One isoleucine of the target, a DUF3168 domain-containing protein from Brevundimonas, offered its backbone as a handhold. It sat in a greasy stretch of strand flanked by acidic residues, where a nanobody was modeled to bind.

The target sequence: MASAAPSYALADDPRRSQGHPEGHRLMSDPALALQDAIEATLTAYAPLQAIGTAGKVVIHTMSAPNGAAFPYVVIGEDQVLDDSTECLDGSEVYSTVHCWARASDDPENSRRETKAMAAAIRQALKTITVPGFDVVLIEFDSARHLTAADGLTAHAVLTFRLLLDPV

The starting nanobody: QGQLVESGGGLVQPGGSLRLSCADAGDNFDSYAVAWYRQAPGKERELVARILVAGKAKYADFVKGRFTISRDNAKSTLYLQMNSLKPEDTAMYYCARPDRRRVGSKYWGQGTRVTVSA

The predicted pose of the binder on its target:
């Protein structure tokens, strides 16, 4: 027995269903494809994973569960900007990637860890492929390096800008 | 930004070869797809080949294996190796990249002329 939450916005989009790109759903096609591609890319990127405890950095989407093991990554909010352009087929997407680290009792080690993760993530994403889309541009937009209220947990927020054309 | 300079064009006989270069004097060359377009007199500009950020190349159907696009990110340079040239390849050849500030727009070089004739 399965009780699924209703599919609100996607069910209301009666776009063309096949053989043509016009069947794409408006809300999240490039954003969802990008989110999945980032998760797969970072999960497989050995230099990032090597930073993790026992060689693992778990990649969460949208949020991490309570008690998630440090260090971890959260793929955050995407913002699709596809307005007022001369090219109506492409999408501009801003994506955020969050690194979280807490290295024992030394906040400096926590910050070193998120900075190392950020560098690995920037390298990993330079050659990202996104199924269903050509990556026409990827650039690192910004990073913010924060310390949480506990004084021990480091938090890095990376923002990337992509231009995606459907294939 | 937007400083693309093509070179390597010239006059060549049918069956000959040329290698075109496009130097990007701007920064962040490795962040975007780059492409070659061509325009014959009286015709619209058409895509010849594009090489994506991840390095995958895509070619127009008329290329049929005769041209190879490549990029050297260390030198910020895009190349087009053109073999088995035909008279119908005669055109101005342009390199292009996305305009970072305006989605959908492209920056273009000034072009290099390729003439294929006996």
């Amino acid at each position: 027995m399965a009780s699924a939450a209703p599919s609100y916005a996607l069910a209301d989009d009666p776009r063309r269903s096949q053989g043509h790109p016009e069947g794409h759903r408006l809300m999240s096609d490039p954003a969802l494809a990008l989110q999945d591609a980032i998760e797969a890319t970072l999960t497989a990127y050995a230099p990032l994973q090597a930073i993790g405890t026992a060689g693992k950095v778990v990649i969460h989407t949208m949020s991490a569960p309570n008690g998630a093991a440090f260090p971890y990554v959260v793929i955050g909010e995407d913002q699709v900007l596809d307005d007022s352009t001369e090219c109506l087929d492409g999408s501009e997407v801003y994506s955020t990637v969050h690194c979280w680290a807490r290295a024992s009792d030394d906040p400096e080690n926590s910050r070193r860890e998120t900075k190392a993760m950020a560098a690995a993530i920037r390298q990993a994403l330079k050659t990202i492929t996104v199924p269903g889309f050509d990556v026409v541009l990827i650039e690192f937009d910004s990073a913010r390096h924060l310390t949480a209220a506990d004084g021990l947990t480091a938090h890095a927020v990376l923002t990337f800008r992509l231009l995606l054309d459907p294939v | 930004q937007g400083q693309l300079v093509e070179s390597g064009g010239g006059l060549v006989q049918p069956g000959g070869s040329l290698r075109l270069s496009c130097a990007d004097a701007g920064d962040n060359f490795d962040s975007y797809a780059v492409a070659w377009y061509r325009q014959a007199p009286g015709k619209e500009r058409e895509l010849v080949a594009r090489i994506l950020v991840a390095g995958k190349a895509k070619y127009a159907d008329f290329v049929k294996g005769r041209f190879t696009i490549s990029r050297d990110n260390a030198k910020s340079t895009l190349y087009l190796q053109m073999n088995s040239l035909k008279p119908e390849d005669t055109a101005m050849y342009y390199c292009a990249r996305p305009d970072r500030r305006r989605v959908g727009s492209k920056y273009w070089g000034q072009g290099t002329r390729v003439t294929v004739s006996a």

Numbering here runs sequentially along each chain, without an antibody scheme. The structures were modeled, so read every effect on binding as a prediction, not a measurement.

In the nanobody's CDR1 loop, S31 and A33 formed backbone hydrogen bonds with target I138 and V136, respectively. CDR2 reached the target's D134 and D165 through salt bridges, and CDR3 reached its E139. Each variant was built from, and compared with, the parent sequence, meaning the best design up to that point.

## Variant 1: N28P, R102G

With N28P in CDR1 and R102G in CDR3, the nanobody ranked worse. Neither original residue had a steady target contact, and the variant could not be placed reliably, so contacts did not explain the decline.

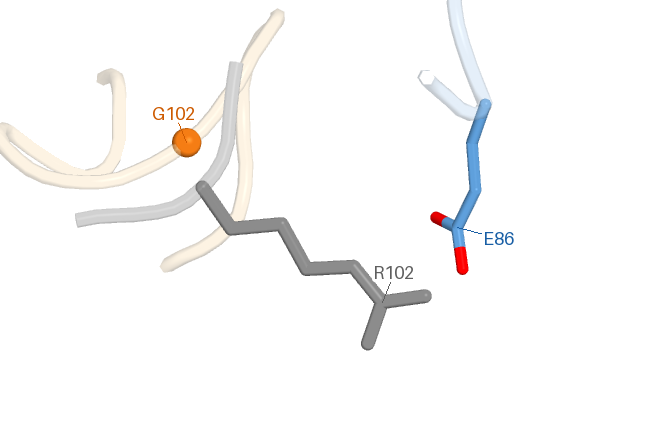
R102G near target E86, with the variant laid onto the parent's pose and the old side chain gray, the new one orange and the target blue. Dashes in these pictures mark polar contacts in a single prediction; the text counts only contacts that most of the models share.

## Variant 2: D30W, S31R

The CDR1 substitutions D30W and S31R were predicted to impair binding. D30 had only grazed target K126, whereas S31 had hydrogen-bonded to the backbone of target I138. The new pose was uncertain, but bulkier side chains may have crowded that close approach.

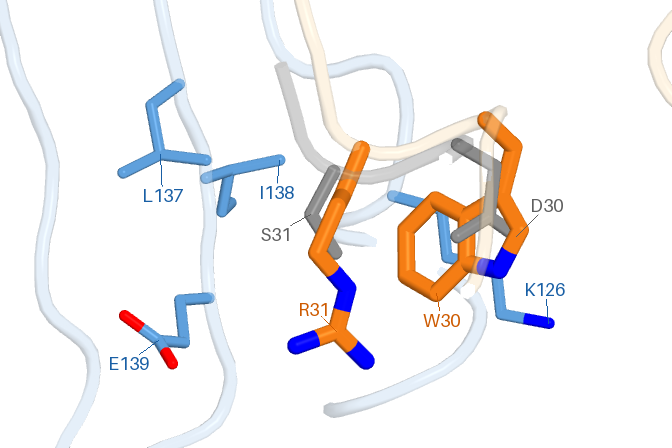
D30W and S31R beside target K126, L137, I138 and E139.

## Variant 3: V53I, R100L, V103P

Predicted binding was reduced when V53I in CDR2 joined R100L and V103P in CDR3. In the parent sequence, V53 lay against target V135 and L137, R100 formed a salt bridge with target E139, and V103 touched target E92. No dependable pose emerged, and the loss could not be assigned to one substitution.

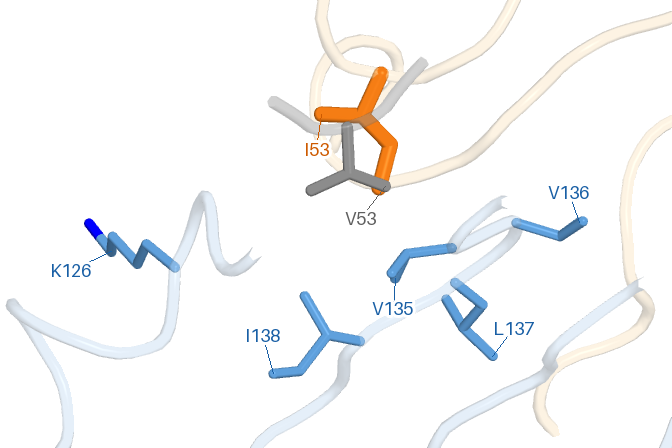
V53I with target K126 and V135 through I138.

## Variant 4: V53P

V53P in CDR2 ranked better and became the parent sequence. Where valine had met target V135 and L137, proline rested against V136 and I138. The pose shifted, giving binder K56 a salt bridge to target D134 while binder Y32 lost target L137. Proline's compact ring may have suited this hydrophobic strand while stiffening the loop.

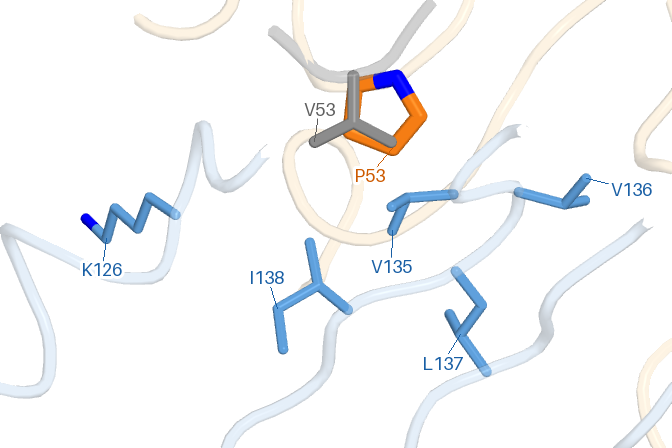
V53P alongside target K126 and V135 through I138.

## Variant 5: P53L, A96I

Pairing P53L in CDR2 with A96I in CDR3 was expected to hurt badly. The proline that had contacted target V136 and I138 was gone, and the binding position became uncertain. A96 had no lasting target contact, which made P53L the likelier cause, although isoleucine could have disturbed the base of CDR3.

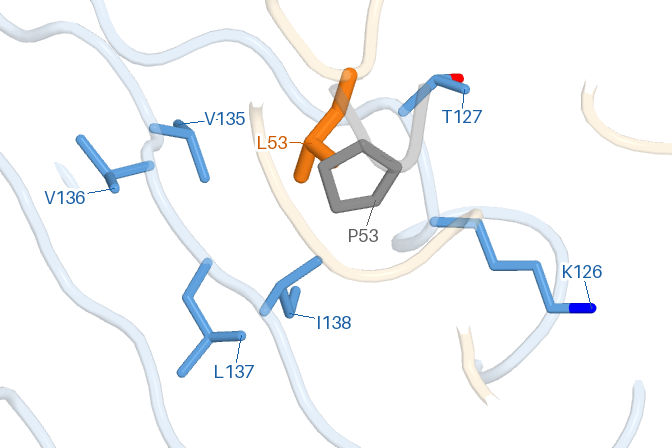
P53L near target K126, T127 and V135 through I138.

## Variant 6: A33P

On its own, A33P in CDR1 ranked worse. Alanine had both nestled against target V136 and hydrogen-bonded to it, backbone to backbone. Proline kept the packing, in a different pose, but lost the bond. It has no backbone amide hydrogen to donate, a plausible reason for the drop.

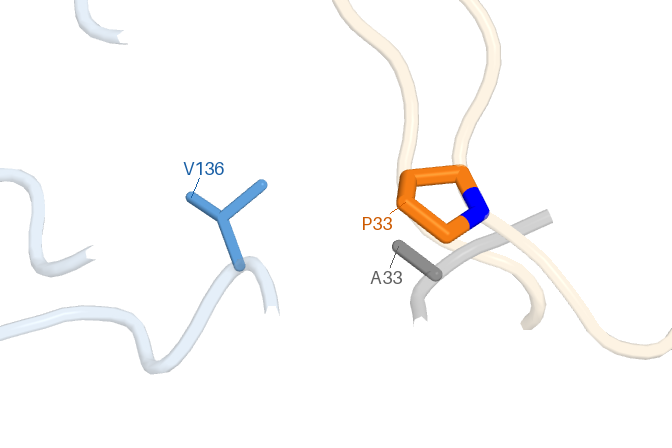
A33P next to target V136.

## Variant 7: A54S, S105E

A54S in CDR2 and S105E in CDR3 were together predicted to improve binding, and both were carried forward. A54 had leaned on target T127, while serine only brushed T127, I128 and T129. Binder position 105 made no steady contact before or after. As the pose shifted, binder Y32 regained target L137 and P53 lost target V136. That resettling may have mattered, but neither substitution could be credited alone.

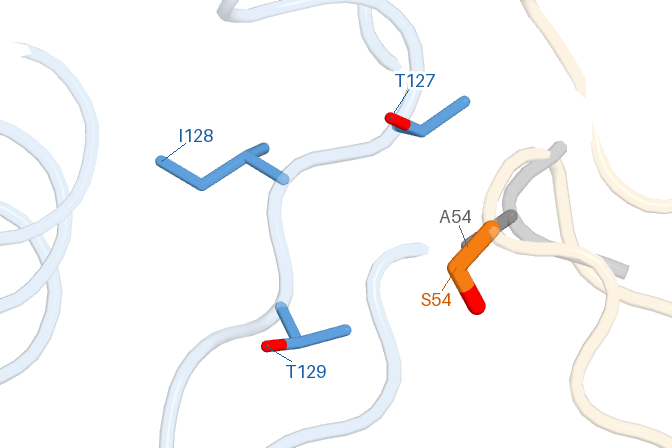
A54S beside target T127, I128 and T129.

## Variant 8: S31F, A33S, V103P

A variant with S31F and A33S in CDR1 and V103P in CDR3 ranked far worse. It altered both residues bonded to the backbone of target I138 and V136, plus a valine then touching target E92 and L163. Its pose was unresolved, so disruption of the backbone pairing remained a guess.

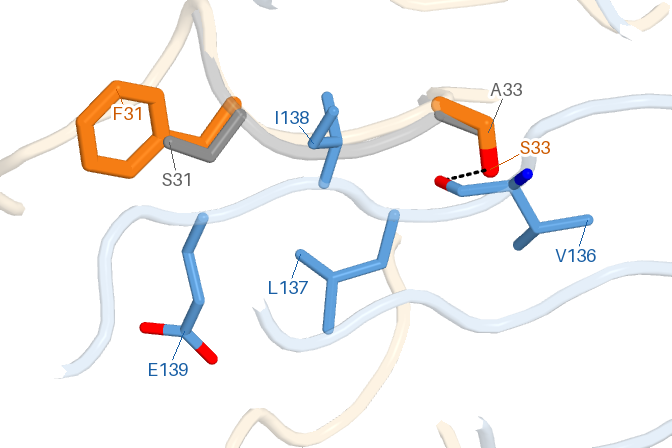
S31F and A33S along target V136 through E139.

## Variant 9: N28K, A57T, R100L

With N28K in CDR1, A57T in CDR2 and R100L in CDR3, predicted binding was improved, and all three entered the parent sequence. N28 had scarcely reached target E139, but lysine lay against it and formed a salt bridge. Position 100 gave up its own bridge to E139, gained hydrophobic contact with target L137 and kept its backbone hydrogen bond to target R161. Position 57 had no steady partner either way.

The loops seemed to divide the work, with CDR1 pairing the charge and CDR3 covering the greasy surface. R100L had also appeared in variant 3, which ranked worse, so the accompanying substitutions evidently mattered.

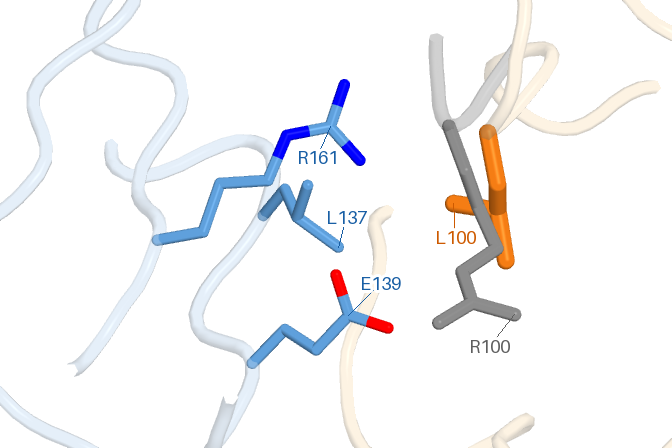
R100L with target L137, E139 and R161.

## Variant 10: Y32I, A33M

Y32I and A33M, neighbors in CDR1, were predicted to impair binding severely. Tyrosine had pressed against target L137, whereas isoleucine only skimmed V136 and L137. Methionine preserved alanine's packing and backbone bond with target V136, yet binder K56 lost its bridge to target D134. The thinner packing and missing charge pair may both have contributed.

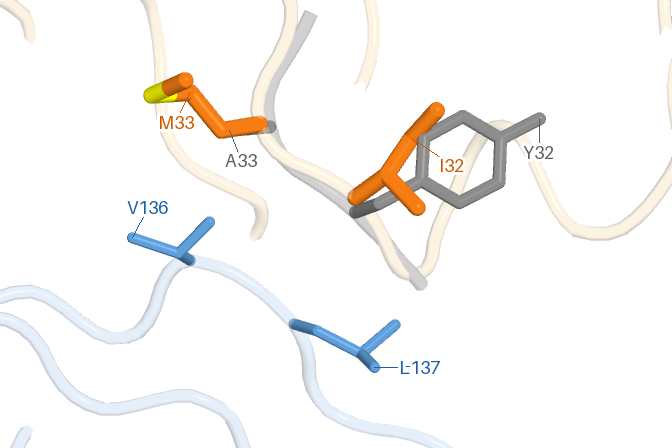
Y32I and A33M beside target V136 and L137.

## Variant 11: P53I, K56T, K106D

Combining P53I and K56T in CDR2 with K106D in CDR3 greatly reduced predicted binding. Isoleucine extended proline's contact with target I138 to T127 and L137, but threonine gave up the salt bridge to target D134. Position 106 formed no stable contact in either design.

In the shifted pose, binder K58 bridged to target D134 while binder R50 let go of it, and S31 lost a hydrogen bond to the target I138 backbone. Broader contact at one position was no guarantee of a better interface.

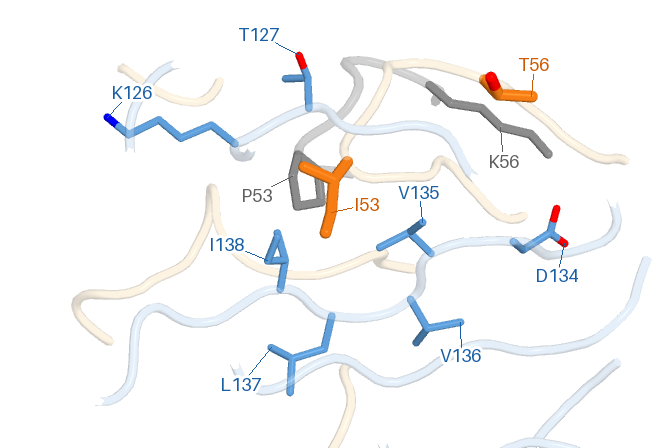
P53I and K56T with target K126, T127 and D134 through I138.

## Variant 12: K28N, P53I, V103P

K28N, P53I and V103P, one in each CDR, together ranked far worse. They replaced the lysine paired with target E139, the proline against target I138 and the valine against target L163. Without a trustworthy model of the complex, their separate effects stayed unclear.

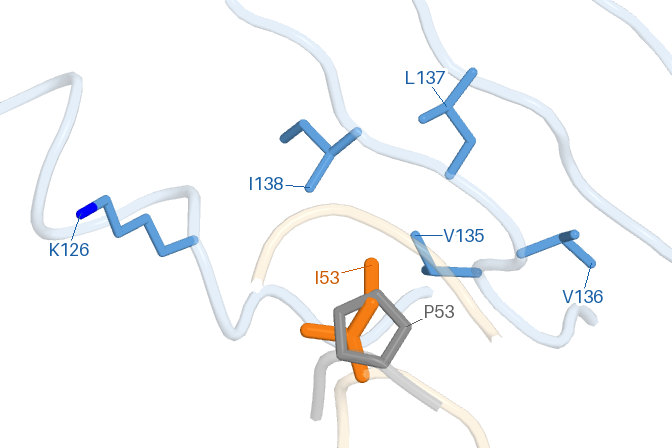
P53I near target K126 and V135 through I138.

## Variant 13: L52W, K56D, V103I

L52W and K56D in CDR2, with V103I in CDR3, were expected to hurt substantially. L52 had rested against target D134, K56 had paired with its charge, and V103 had touched target L163. Aspartate facing aspartate suggested repulsion, though the pose was unreliable and either larger side chain could have shared the blame.

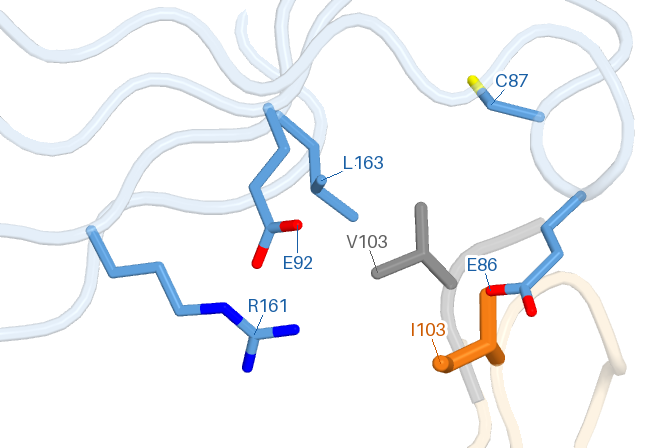
V103I, with the variant laid onto the parent's pose, among target E86, C87, E92, R161 and L163.

## Variant 14: V103D

The lone CDR3 substitution V103D was predicted to impair binding. Valine's contact with target L163 disappeared, aspartate found no steady partner, and the pose shifted. A carboxylate was probably a poor match for a leucine surface with the target's acidic E92 nearby.

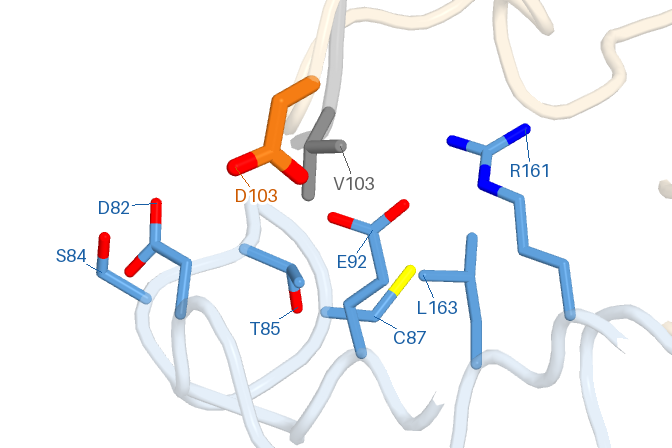
V103D with nearby target residues, including E92, R161 and L163.

## Variant 15: L100E

L100E, also in CDR3, ranked worse. Leucine had covered target L137 and made a backbone hydrogen bond to target R161. Glutamate held neither, although binder S31 gained contact with target E139. A negative charge likely fit badly at a position that had faced hydrophobic L137 and acidic E139.

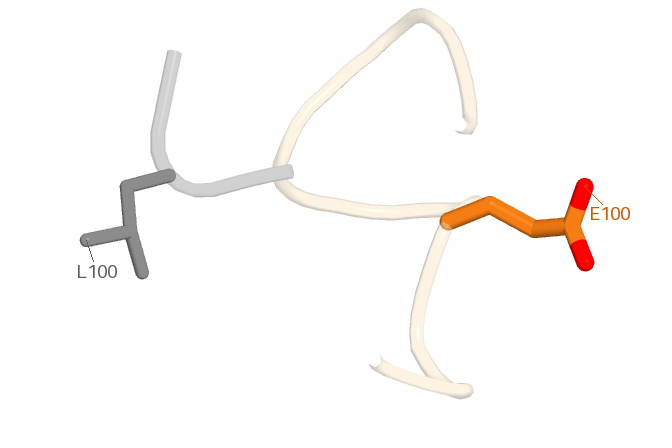
L100E, with the old binder laid onto the new pose and no target residue close enough to draw.

## Variant 16: P53I, S54D, K56I

After P53I, S54D and K56I, all in CDR2, predicted binding was sharply reduced. Previously, P53 had met target I138, S54 had lightly touched target T127 through T129, and K56 had bridged to target D134. No clear pose was found. Losing proline's rigidity and making the loop more negative near an aspartate were both plausible causes.

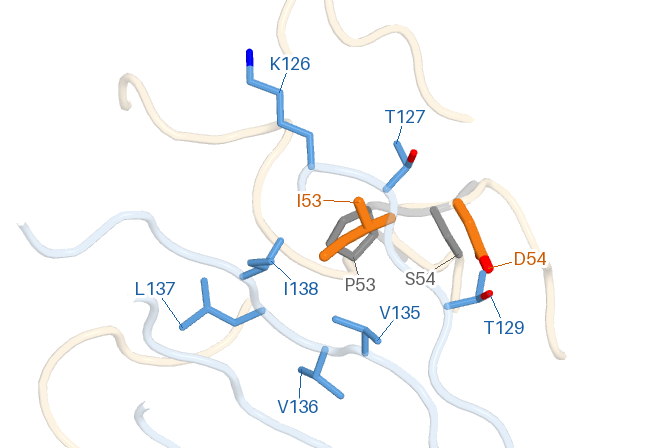
P53I and S54D beside target K126, T127, T129 and V135 through I138.

## What the predictions favored

The best design was variant 9: QGQLVESGGGLVQPGGSLRLSCADAGDKFDSYAVAWYRQAPGKERELVARILPSGKTKYADFVKGRFTISRDNAKSTLYLQMNSLKPEDTAMYYCARPDLRRVGEKYWGQGTRVTVSA

It carried N28K, V53P, A54S, A57T, R100L and S105E, ranked far better than the start, and had a confidently predicted interface.

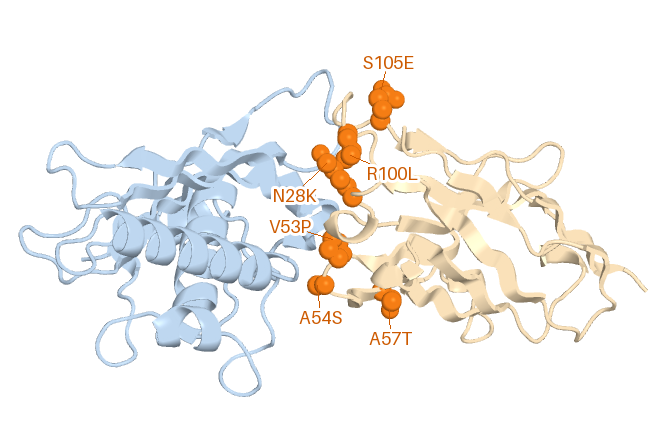
The final complex, with the target pale blue, the binder pale orange and side chains that differ from the start as orange spheres.

The predictions favored a binder that paired with the target strand's backbone and covered its hydrophobic side chains. Small residues at binder positions 31 and 33 bonded to target I138 and V136, with an amide hydrogen apparently needed at 33. Aromatic Y32 and aliphatic L100 covered target L137, rigid P53 met target I138, and nonpolar V103 met target L163. Of the gains, only proline at 53 was isolated.

Around that core, the favored design matched charges: binder K28 with target E139, K56 with target D134, R50 with target D134 and D165, and D30 with target K126.

The clearest things to avoid were proline at binder position 33 and acidic side chains at 100 or 103. Bulky residues at 31 or 33, proline at 103, and replacements for Y32, P53 or K56 were also disfavored, though each was tried only alongside other substitutions.